Nanobody substitutions against the bacterial cell filamentation protein Fic

The target, Fic: MNIHFLTLSEVLLILEDQIRNYGGLYGVRDLNLLSSAINMPQSSFQGEYLHKTIPAMAATYVYHICQNHPFIDGNKRVALASSLVFLAINGYAFNCPGEIVYKEIIAVAKGEIKKEELIKYYKKYSKKK

The starting nanobody, numbered sequentially along the chain: DVQLVESGGGSVQAGGSLRLSCAASGKTDSIVSMGWFRQAPGKEREGVAAGVIGVDFRYYADSVKGRFTVSLDNAENTVYLQMNSLKPEDTALYYCAAGRRILPTGRDDDKEYYWGQGTQVTVSS

Co-folded model of the target and the binder:
């Protein structure tokens, strides 16, 4: 399976879009934490991805962008948008309104749900087109 | 295959507006993003604006931010570019593109995109 992962450039375009439309200060607070977060979905051991499905990988973008907090502003919004772009470029749709899923992302950022719970959420609502 | 047909180009004076449209036809099931690129004579082709179908995200080049708006009509497989406050430096051949990624990252990435024939935009001072 050929998986299309987000590039650093694409995530920065998403940041710019989210800041322009929803406000905040544009900027990367920590480039190493950003790079770490966006590389987690493609993490592998002995040639095997640690996250086995496209929905699991999408959730991993959300979790690690939120946890690493690499931007000055817009971390939760970029986390959500990045996951949706990743799903789309891999042929998946997300069958939940963005406002509703954003509440789950706030819960992740508060530590109220774990990475595995977010993965189950994305598996439930991600549908291959 | 996918065919892209642009329309809406033309000549305007600086400060004017134009609206480009591009309809996709054929085997459109694999199209994820649609957008606009432009090429002025003697310059490299550059991305102008793009969006991902079904996602609340839009890309804009720095030179057009605040002046251009891209929108997508998924039902009609059509992308639009509303160009306001046009400047002479916006003069170029504007191409519609459709593909799998937000933007091509190089010439090899152009294999993942379908391209229209282009529509001329000319802005006089």
């Amino acid at each position: 399976m050929n998986i299309h992962f987000l590039t650093l450039s694409e995530v920065l375009l998403i940041l710019e879009d989210q800041i322009r439309n929803y406000g905040g200060l544009y900027g990367v607070r920590d480039l190493n934490l950003l790079s770490s977060a966006i590389n987690m979905p493609q993490s592998s051991f002995q040639g095997e991805y640690l996250h086995k499905t496209i929905p699991a990988m999408a959730a991993t973008y959300v979790y690690h962008i939120c946890q690493n907090h690499p931007f000055i502003d817009g971390n939760k919004r970029v986390a959500l948008a990045s996951s949706l772009v990743f799903l789309a470029i891999n042929g998946y749709a997300f069958n939940c309104p963005g406002e509703i899923v954003y509440k789950e992302i706030i819960a992740v950022a508060k530590g109220e749900i774990k990475k595995e719970e977010l993965i189950k959420y994305y598996k439930k609502y991600s549908k291959k087109k | 295959d996918v065919q892209l047909v642009e329309s809406g180009g033309g000549s305007v004076q600086a400060g004017g507006s134009l609206r480009l449209s591009c309809a996709a036809s054929g085997k459109t099931d694999s199209i994820v993003s649609m957008g606009w690129f432009r090429q002025a004579p003697g310059k490299e082709r550059e991305g102008v604006a793009a969006g991902v179908i079904g996602v609340d995200f839009r890309y804009y080049a720095d030179s057009v931010k605040g002046r251009f708006t891209v929108s997508l009509d998924n039902a009609e497989n059509t992308v639009y570019l509303q160009m306001n406050s046009l400047k002479p430096e916006d003069t170029a051949l504007y191409y519609c593109a459709a593909g799998r990624r937000i933007l091509p990252t190089g010439r090899d990435d152009d294999k993942e995109y379908y391209w229209g024939q282009g529509t001329q935009v000319t802005v006089s001072s």

Every structure and binding outcome here was predicted, and nothing was measured.

1. The first trial made F57Y and Y59M in the nanobody's CDR2. Phe57 had rested against the target's Leu13, Ile14 and Asp17, and Tyr59 against Leu13. The variant came out far behind the starting design in the prediction. It could not be placed reliably on Fic, perhaps because it both added a hydroxyl at a largely hydrophobic patch and removed the neighbouring ring.

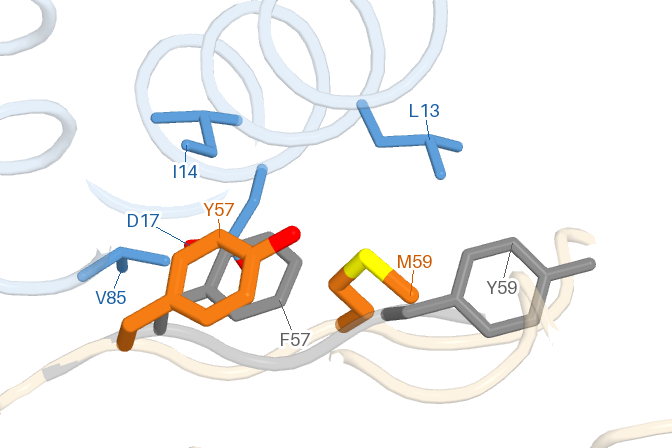
F57Y and Y59M near Fic's Leu13, Ile14, Asp17 and Val85, with old side chains in gray, new ones in orange and target residues in blue. Each close-up shows one of several predicted models, with close polar atoms joined by dashes; the discussion ignores those that don't recur across predictions.

2. V32A in CDR1 was combined with L103F and K111R in CDR3. Val32 had touched the target's Ala88 and Ile89, Leu103 had grazed its Leu13, and Lys111 had no stable partner. This design came out far ahead in the prediction and became the best so far. Ala32 kept valine's contacts, the binder's Val55 gained Fic's Val85, and neither Phe103 nor Arg111 engaged consistently. A smaller residue 32 may have allowed closer seating, though no substitution was tested alone.

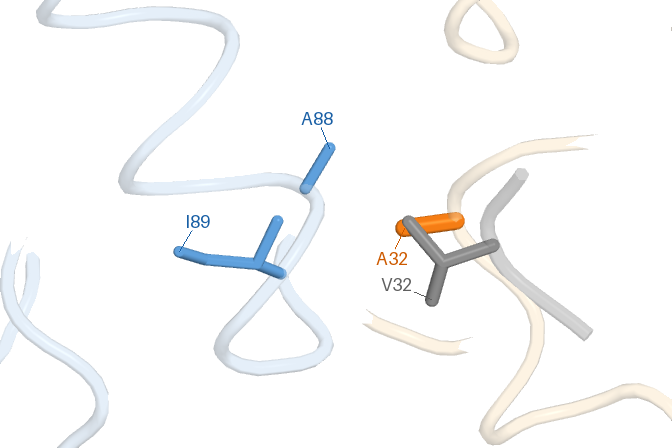
V32A beside Fic's Ala88 and Ile89.

3. Next came F57L, R100I and P104V. Phe57 covered Fic's Leu13, Ile14 and Asp17, and Pro104 brushed Leu13. Arg100, in CDR3, lay against the target's His4 and Ile89, hydrogen-bonding to the former and the backbone of the latter. The prediction put the variant far behind the best design so far. Leu57 lost Leu13, Ile100 kept the packing without the hydrogen bonds, and Val104 behaved much like proline. Either loss could have mattered, and the binder's Val55 and Asp56 also gave up contacts.

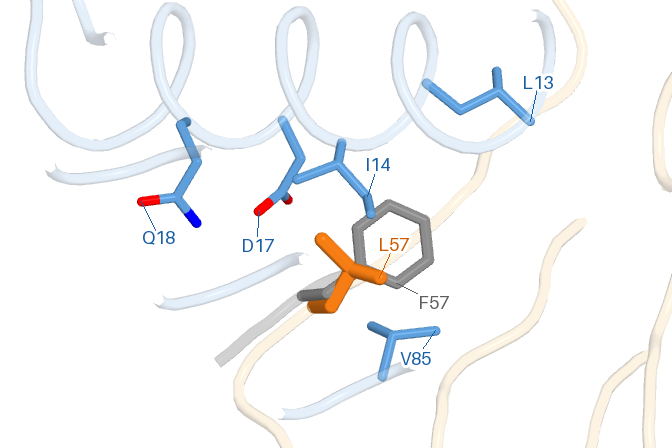
F57L with Fic's Leu13, Ile14, Asp17, Gln18 and Val85.

4. A32F and P104M replaced the alanine against the target's Ala88 and Ile89 and the proline skimming its Leu13. The pair came out far behind in the prediction. Phe32 reached Fic's Gly91 as well, and Met104 settled against Leu13, so the added contacts do not explain the result. Possibly the ring was too bulky for this spot.

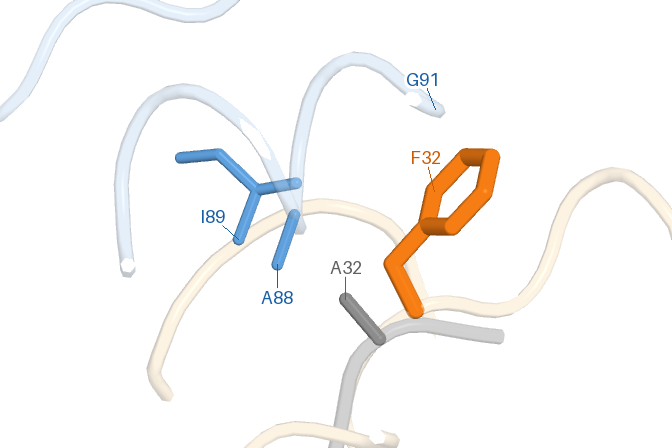
A32F near Fic's Ala88, Ile89 and Gly91.

5. R58Y and R101L exchanged two arginines. The backbone of Arg58 had hydrogen-bonded to the target's Arg20, while Arg101 had formed a salt bridge with Fic's Glu10 and a hydrogen bond to its Phe5 backbone. In the prediction, the variant finished far behind. Tyr58 merely grazed the target's Asp17, and Leu101 lay against Glu10 and Ile89. Leucine can neither balance a carboxylate nor donate a side-chain hydrogen bond, which probably contributed.

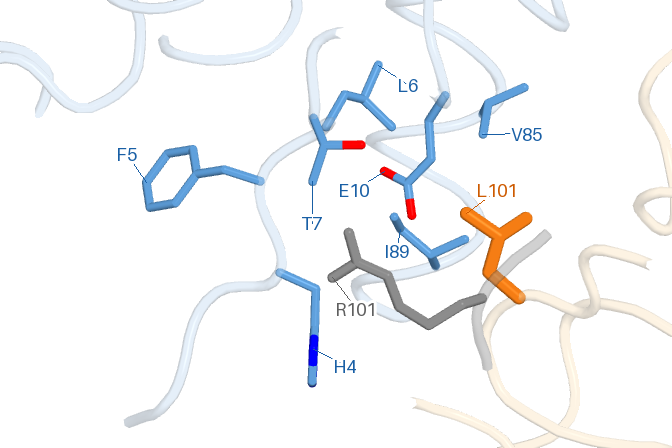
R101L among Fic's His4, Phe5, Glu10 and Ile89.

6. I102L and D108N both fell in CDR3, where Ile102 touched the target's Glu10 and Asp108 had no regular contact. This design came out ahead in the prediction, and both substitutions were carried forward. Neither new side chain held on to Fic, so the contacts offer no explanation. Removing a negative charge might have helped a loop facing an acidic stretch of the target.

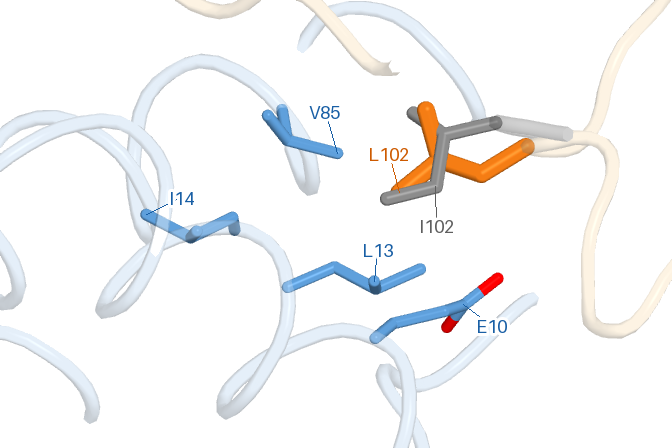
I102L near Fic's Glu10, Leu13, Ile14 and Val85.

7. R58Y and R101L were then made on the updated design. Arg58 still bonded through its backbone to Fic's Arg20, and Arg101 engaged the target's Phe5, Glu10 and now Ile89. The result was far behind in the prediction. The nanobody shifted on the target, Tyr58 lost touch, and Leu101 retained only packing against Glu10. The arginines' polar contacts may have helped fix the orientation.

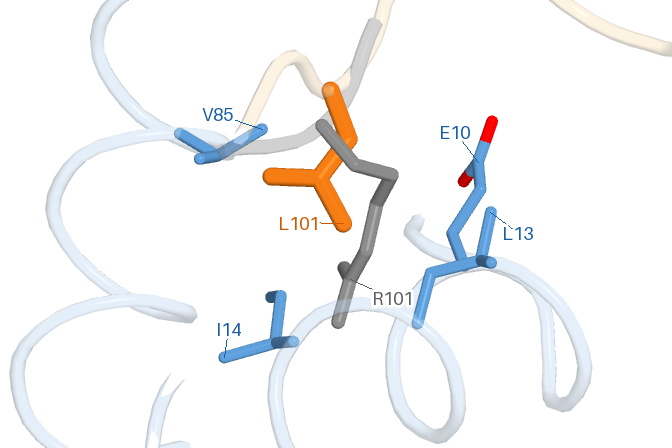
R101L near Fic's Glu10, Leu13, Ile14 and Val85, with the old binder laid onto the new pose.

8. D56G, F57L and R58G rewrote a stretch of CDR2. Asp56 had a backbone hydrogen bond with the target's Gln18 and both bonded to and lay against its Tyr22. Phe57 covered the Leu13 patch, and Arg58 bonded to Fic's Arg20. The combination landed far behind in the prediction. Gly56 disengaged, Leu57 again missed Leu13, and the Gly58 backbone bonded to the target's Asp17 instead. Besides losing contacts, the loop probably became floppier with two glycines.

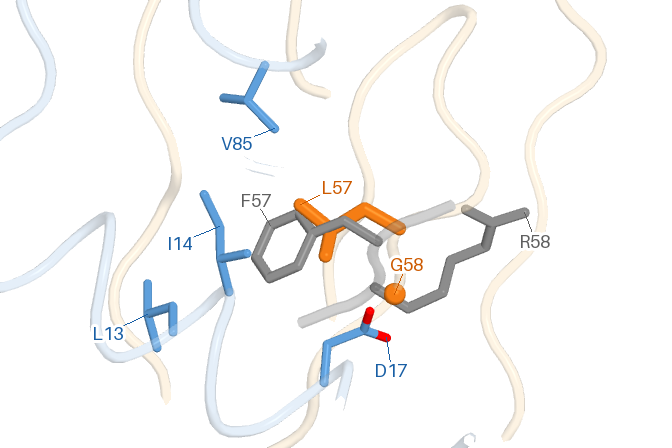
F57L and R58G beside Fic's Leu13, Ile14, Asp17 and Val85.

9. This trial combined I53L, F57R and R101H. Ile53, in CDR2, only skimmed Fic's Ala88, whereas Phe57 sat on the Leu13 patch and Arg101 held the target's Phe5, Glu10 and Ile89. The prediction left the variant far behind. No dependable binding arrangement emerged. Arginine seems ill suited to a patch of leucine and isoleucine, and histidine, short and mostly neutral, is an unlikely stand-in for the salt bridge.

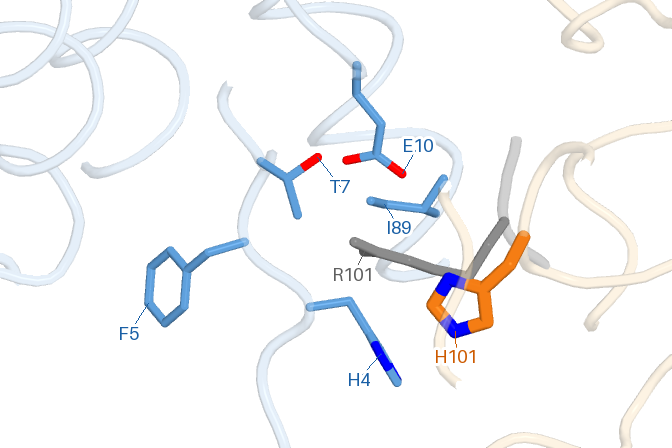
R101H near Fic's His4, Phe5, Glu10 and Ile89, with the variant laid onto the earlier design's pose.

10. D56I, Y59W and T105L changed the aspartate bonded to the target's Gln18 and Tyr22, the tyrosine against its Leu13, and a CDR3 threonine with no lasting contact. Together they came out far behind in the prediction. Trp59 and Leu105 both rested against Leu13, but Ile56 only brushed Fic's Asp17, Gln18 and Tyr22. The extra hydrophobic contact apparently could not make up for the lost hydrogen bonds.

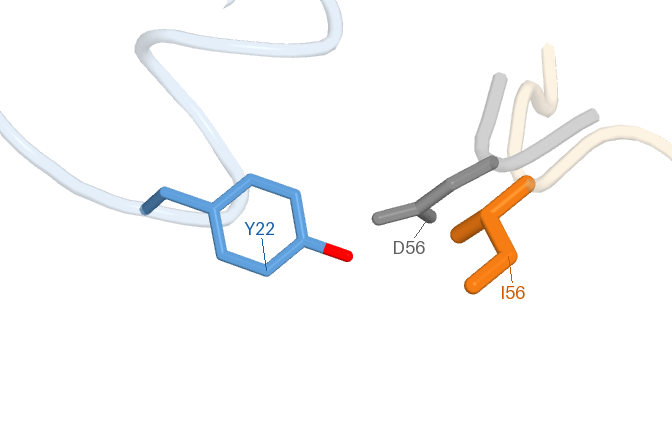
D56I beside Fic's Tyr22.

11. R100G and R101T replaced the adjacent arginines, the first engaging Fic's His4 and Ile89, the second its Phe5, Glu10 and Ile89. This variant came out behind in the prediction. Gly100 lost contact and Thr101 just reached Ile89. However, the binder's Arg107 took over the Phe5 hydrogen bond and Glu10 salt bridge, and its Arg111 moved against His4. That replacement may have limited the damage, suggesting that this site favors an arginine even from another loop position.

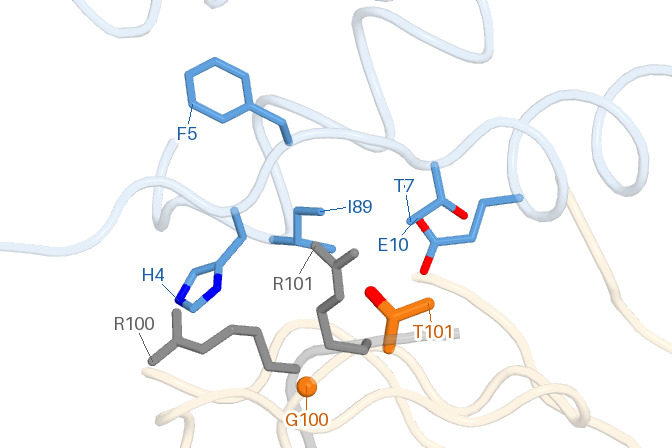
R100G and R101T near Fic's His4, Phe5, Glu10 and Ile89.

12. A32I was paired with D56S. Ala32 lay against the target's Ala88 and Ile89, and Asp56 bonded to its Gln18 and Tyr22. The design fell far behind in the prediction. Its position on Fic was uncertain, leaving no contacts to interpret. Crowding at 32 would fit trials 2 and 4, but losing the aspartate could equally have been responsible.

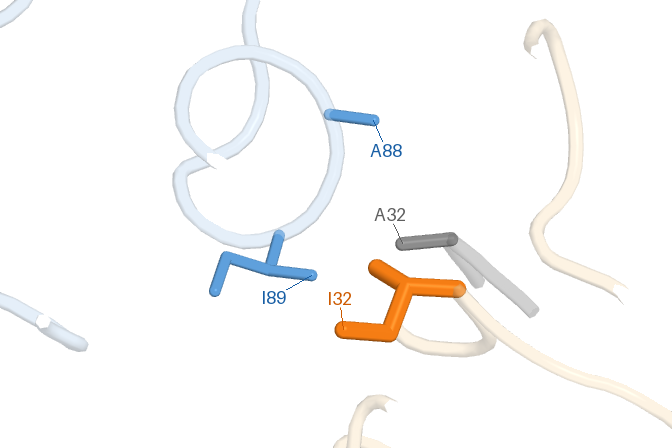
A32I beside Fic's Ala88 and Ile89.

13. F57I, R58T and T105I altered the ring over Fic's Leu13, Ile14 and Asp17, the arginine bonded to its Arg20, and the uninvolved Thr105. The prediction placed this variant behind the best design so far. Thr58 hydrogen-bonded to the target's Asp17 and Arg20 through both backbone and side chain, while Ile105 stayed free. Ile57 missed Leu13, though, and the binder's Asp56 lost its hydrogen bonds. Those losses plausibly outweighed the threonine's gains.

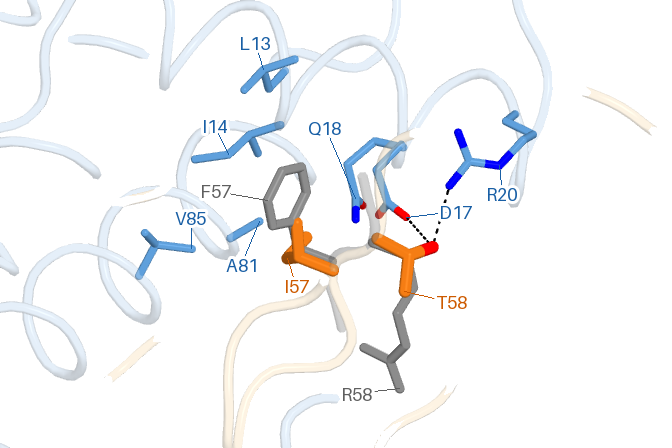
F57I and R58T with Fic's Leu13, Ile14, Asp17 and Arg20.

14. P104S and T105P moved the proline one place along CDR3, where neither old residue had a persistent contact. The design came out ahead in the prediction and took over as the best so far. Ser104 lay against the target's Glu10 and hydrogen-bonded to it, Pro105 stayed off the surface, and the binder's Phe103 gained Fic's Ile89. Serine offers a carboxylate the donor that proline lacks, and the relocated proline may have helped shape the loop.

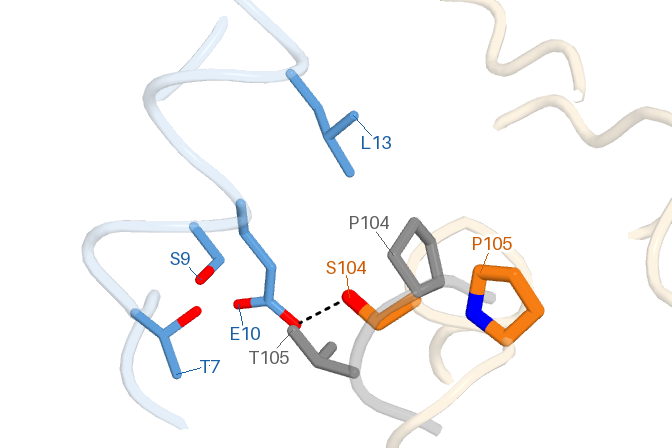
P104S and T105P near Fic's Thr7, Ser9, Glu10 and Leu13.

15. R58T, F103L and R107S followed. By now Arg58 only skimmed the target's Asp17, Arg20 and Asn21, Phe103 rested against its Glu10, Val85 and Ile89, and Arg107 brushed its Thr7 and Ser9. The variant ended up behind in the prediction. Thr58 made backbone hydrogen bonds with Asp17 and Arg20, but Leu103 and Ser107 disengaged, and the binder's Arg100 lost its hydrogen bonds. The ring at 103 had probably helped seat CDR3.

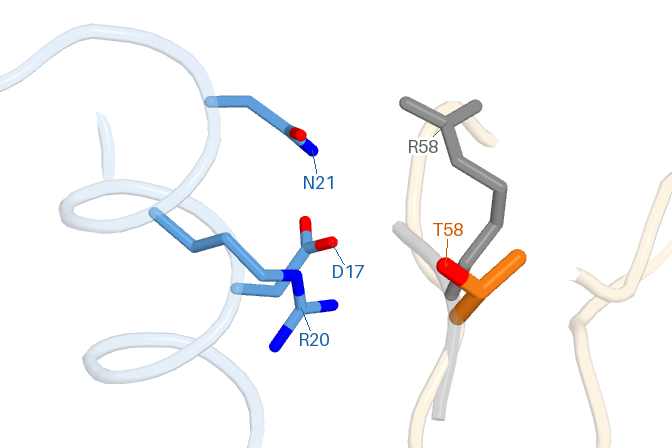
R58T beside Fic's Asp17, Arg20 and Asn21.

16. R58T and F103L were next joined by S104G, so the same loosely engaged arginine and well-packed ring were replaced along with the serine bonded to Fic's Glu10. This set came out far behind in the prediction. Thr58 bonded through its backbone to the target's Asp17, Leu103 again disengaged, and Gly104 only grazed Leu13. The larger drop than in trial 15 suggests that Ser104 mattered more than Arg107, through its hydrogen bond or by restraining the loop.

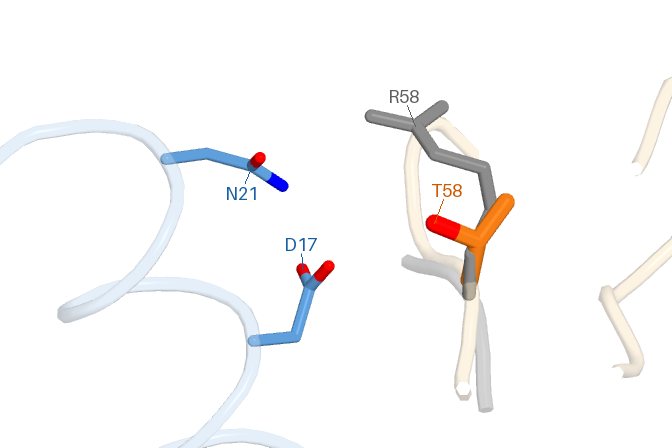
R58T near Fic's Asp17 and Asn21.

17. D56I and F57H replaced the aspartate at the target's Gln18 and Tyr22 and the ring over its Leu13, Ile14 and Asp17. In the prediction, the pair came out far behind. Ile56 scarcely reached Tyr22, and His57 gained a hydrogen bond to Asp17 but lost Leu13. The framework's Lys65 also lost its salt bridge with Fic's Glu16. New packing by the binder's Leu102 apparently did not compensate for a loosened CDR2.

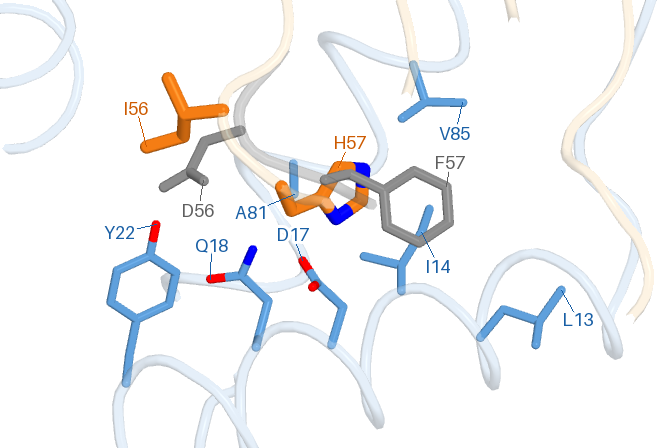
D56I and F57H with Fic's Leu13, Ile14, Asp17 and Tyr22.

18. I31V in CDR1 accompanied R101H. Ile31 had grazed the target's Lys129, and Arg101 held its Phe5, Glu10 and Ile89. The prediction had this variant far behind. Val31 made no stable contact, and His101 bonded to Fic's His4, abandoning the arginine's partners. The binder's Phe103 also came away from Glu10 and Val85. Losing the salt bridge seems a likelier cause than trimming a peripheral isoleucine.

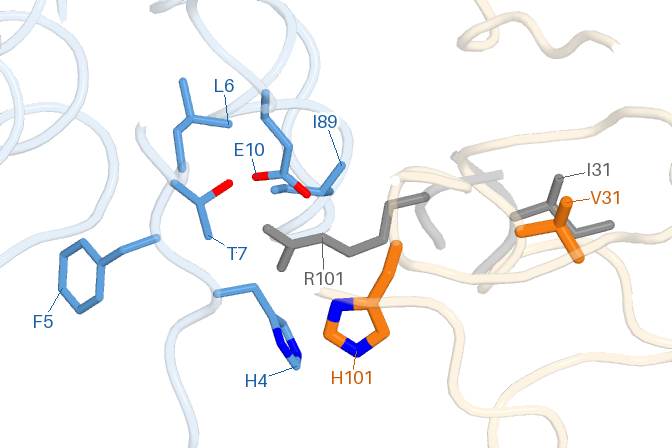
I31V and R101H with Fic's His4, Phe5, Glu10 and Ile89.

The best design overall was that of trial 14, carrying V32A, I102L, L103F, P104S, T105P, D108N and K111R. It came out far ahead of the start in the prediction, with a confidently modelled interface.

Its sequence: DVQLVESGGGSVQAGGSLRLSCAASGKTDSIASMGWFRQAPGKEREGVAAGVIGVDFRYYADSVKGRFTVSLDNAENTVYLQMNSLKPEDTALYYCAAGRRLFSPGRNDDREYYWGQGTQVTVSS

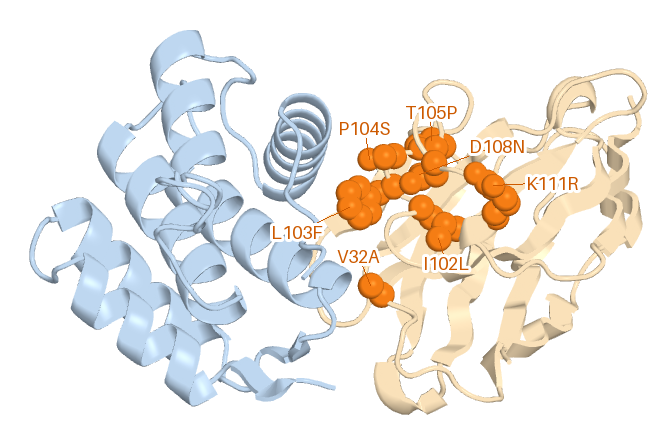
The whole final complex, with Fic in pale blue, the nanobody in pale orange and side chains that differ from the start as orange spheres.

Because substitutions always came in groups, the preferences at single positions remain inferences. In CDR2, the predictions favored Phe57 and Tyr59 over the target's Leu13 patch, Val55 against its Leu84 and Val85, and Asp56 hydrogen-bonded to its Gln18 and Tyr22. In CDR3, they favored Arg100 at Fic's His4 and Ile89, Arg101 and Ser104 as polar partners for its Glu10, and an aromatic Phe103 reaching Val85 and Ile89. A small Ala32 suited the target's Ala88 and Ile89, and the framework's Lys65 paired with its Glu16.

The predictions argued against bulk at binder position 32, aliphatic or polar replacements for Phe57, and removing the hydrogen-bonding or charged groups at 56, 100 and 101. Extra contacts elsewhere did not make up for disturbing these positions.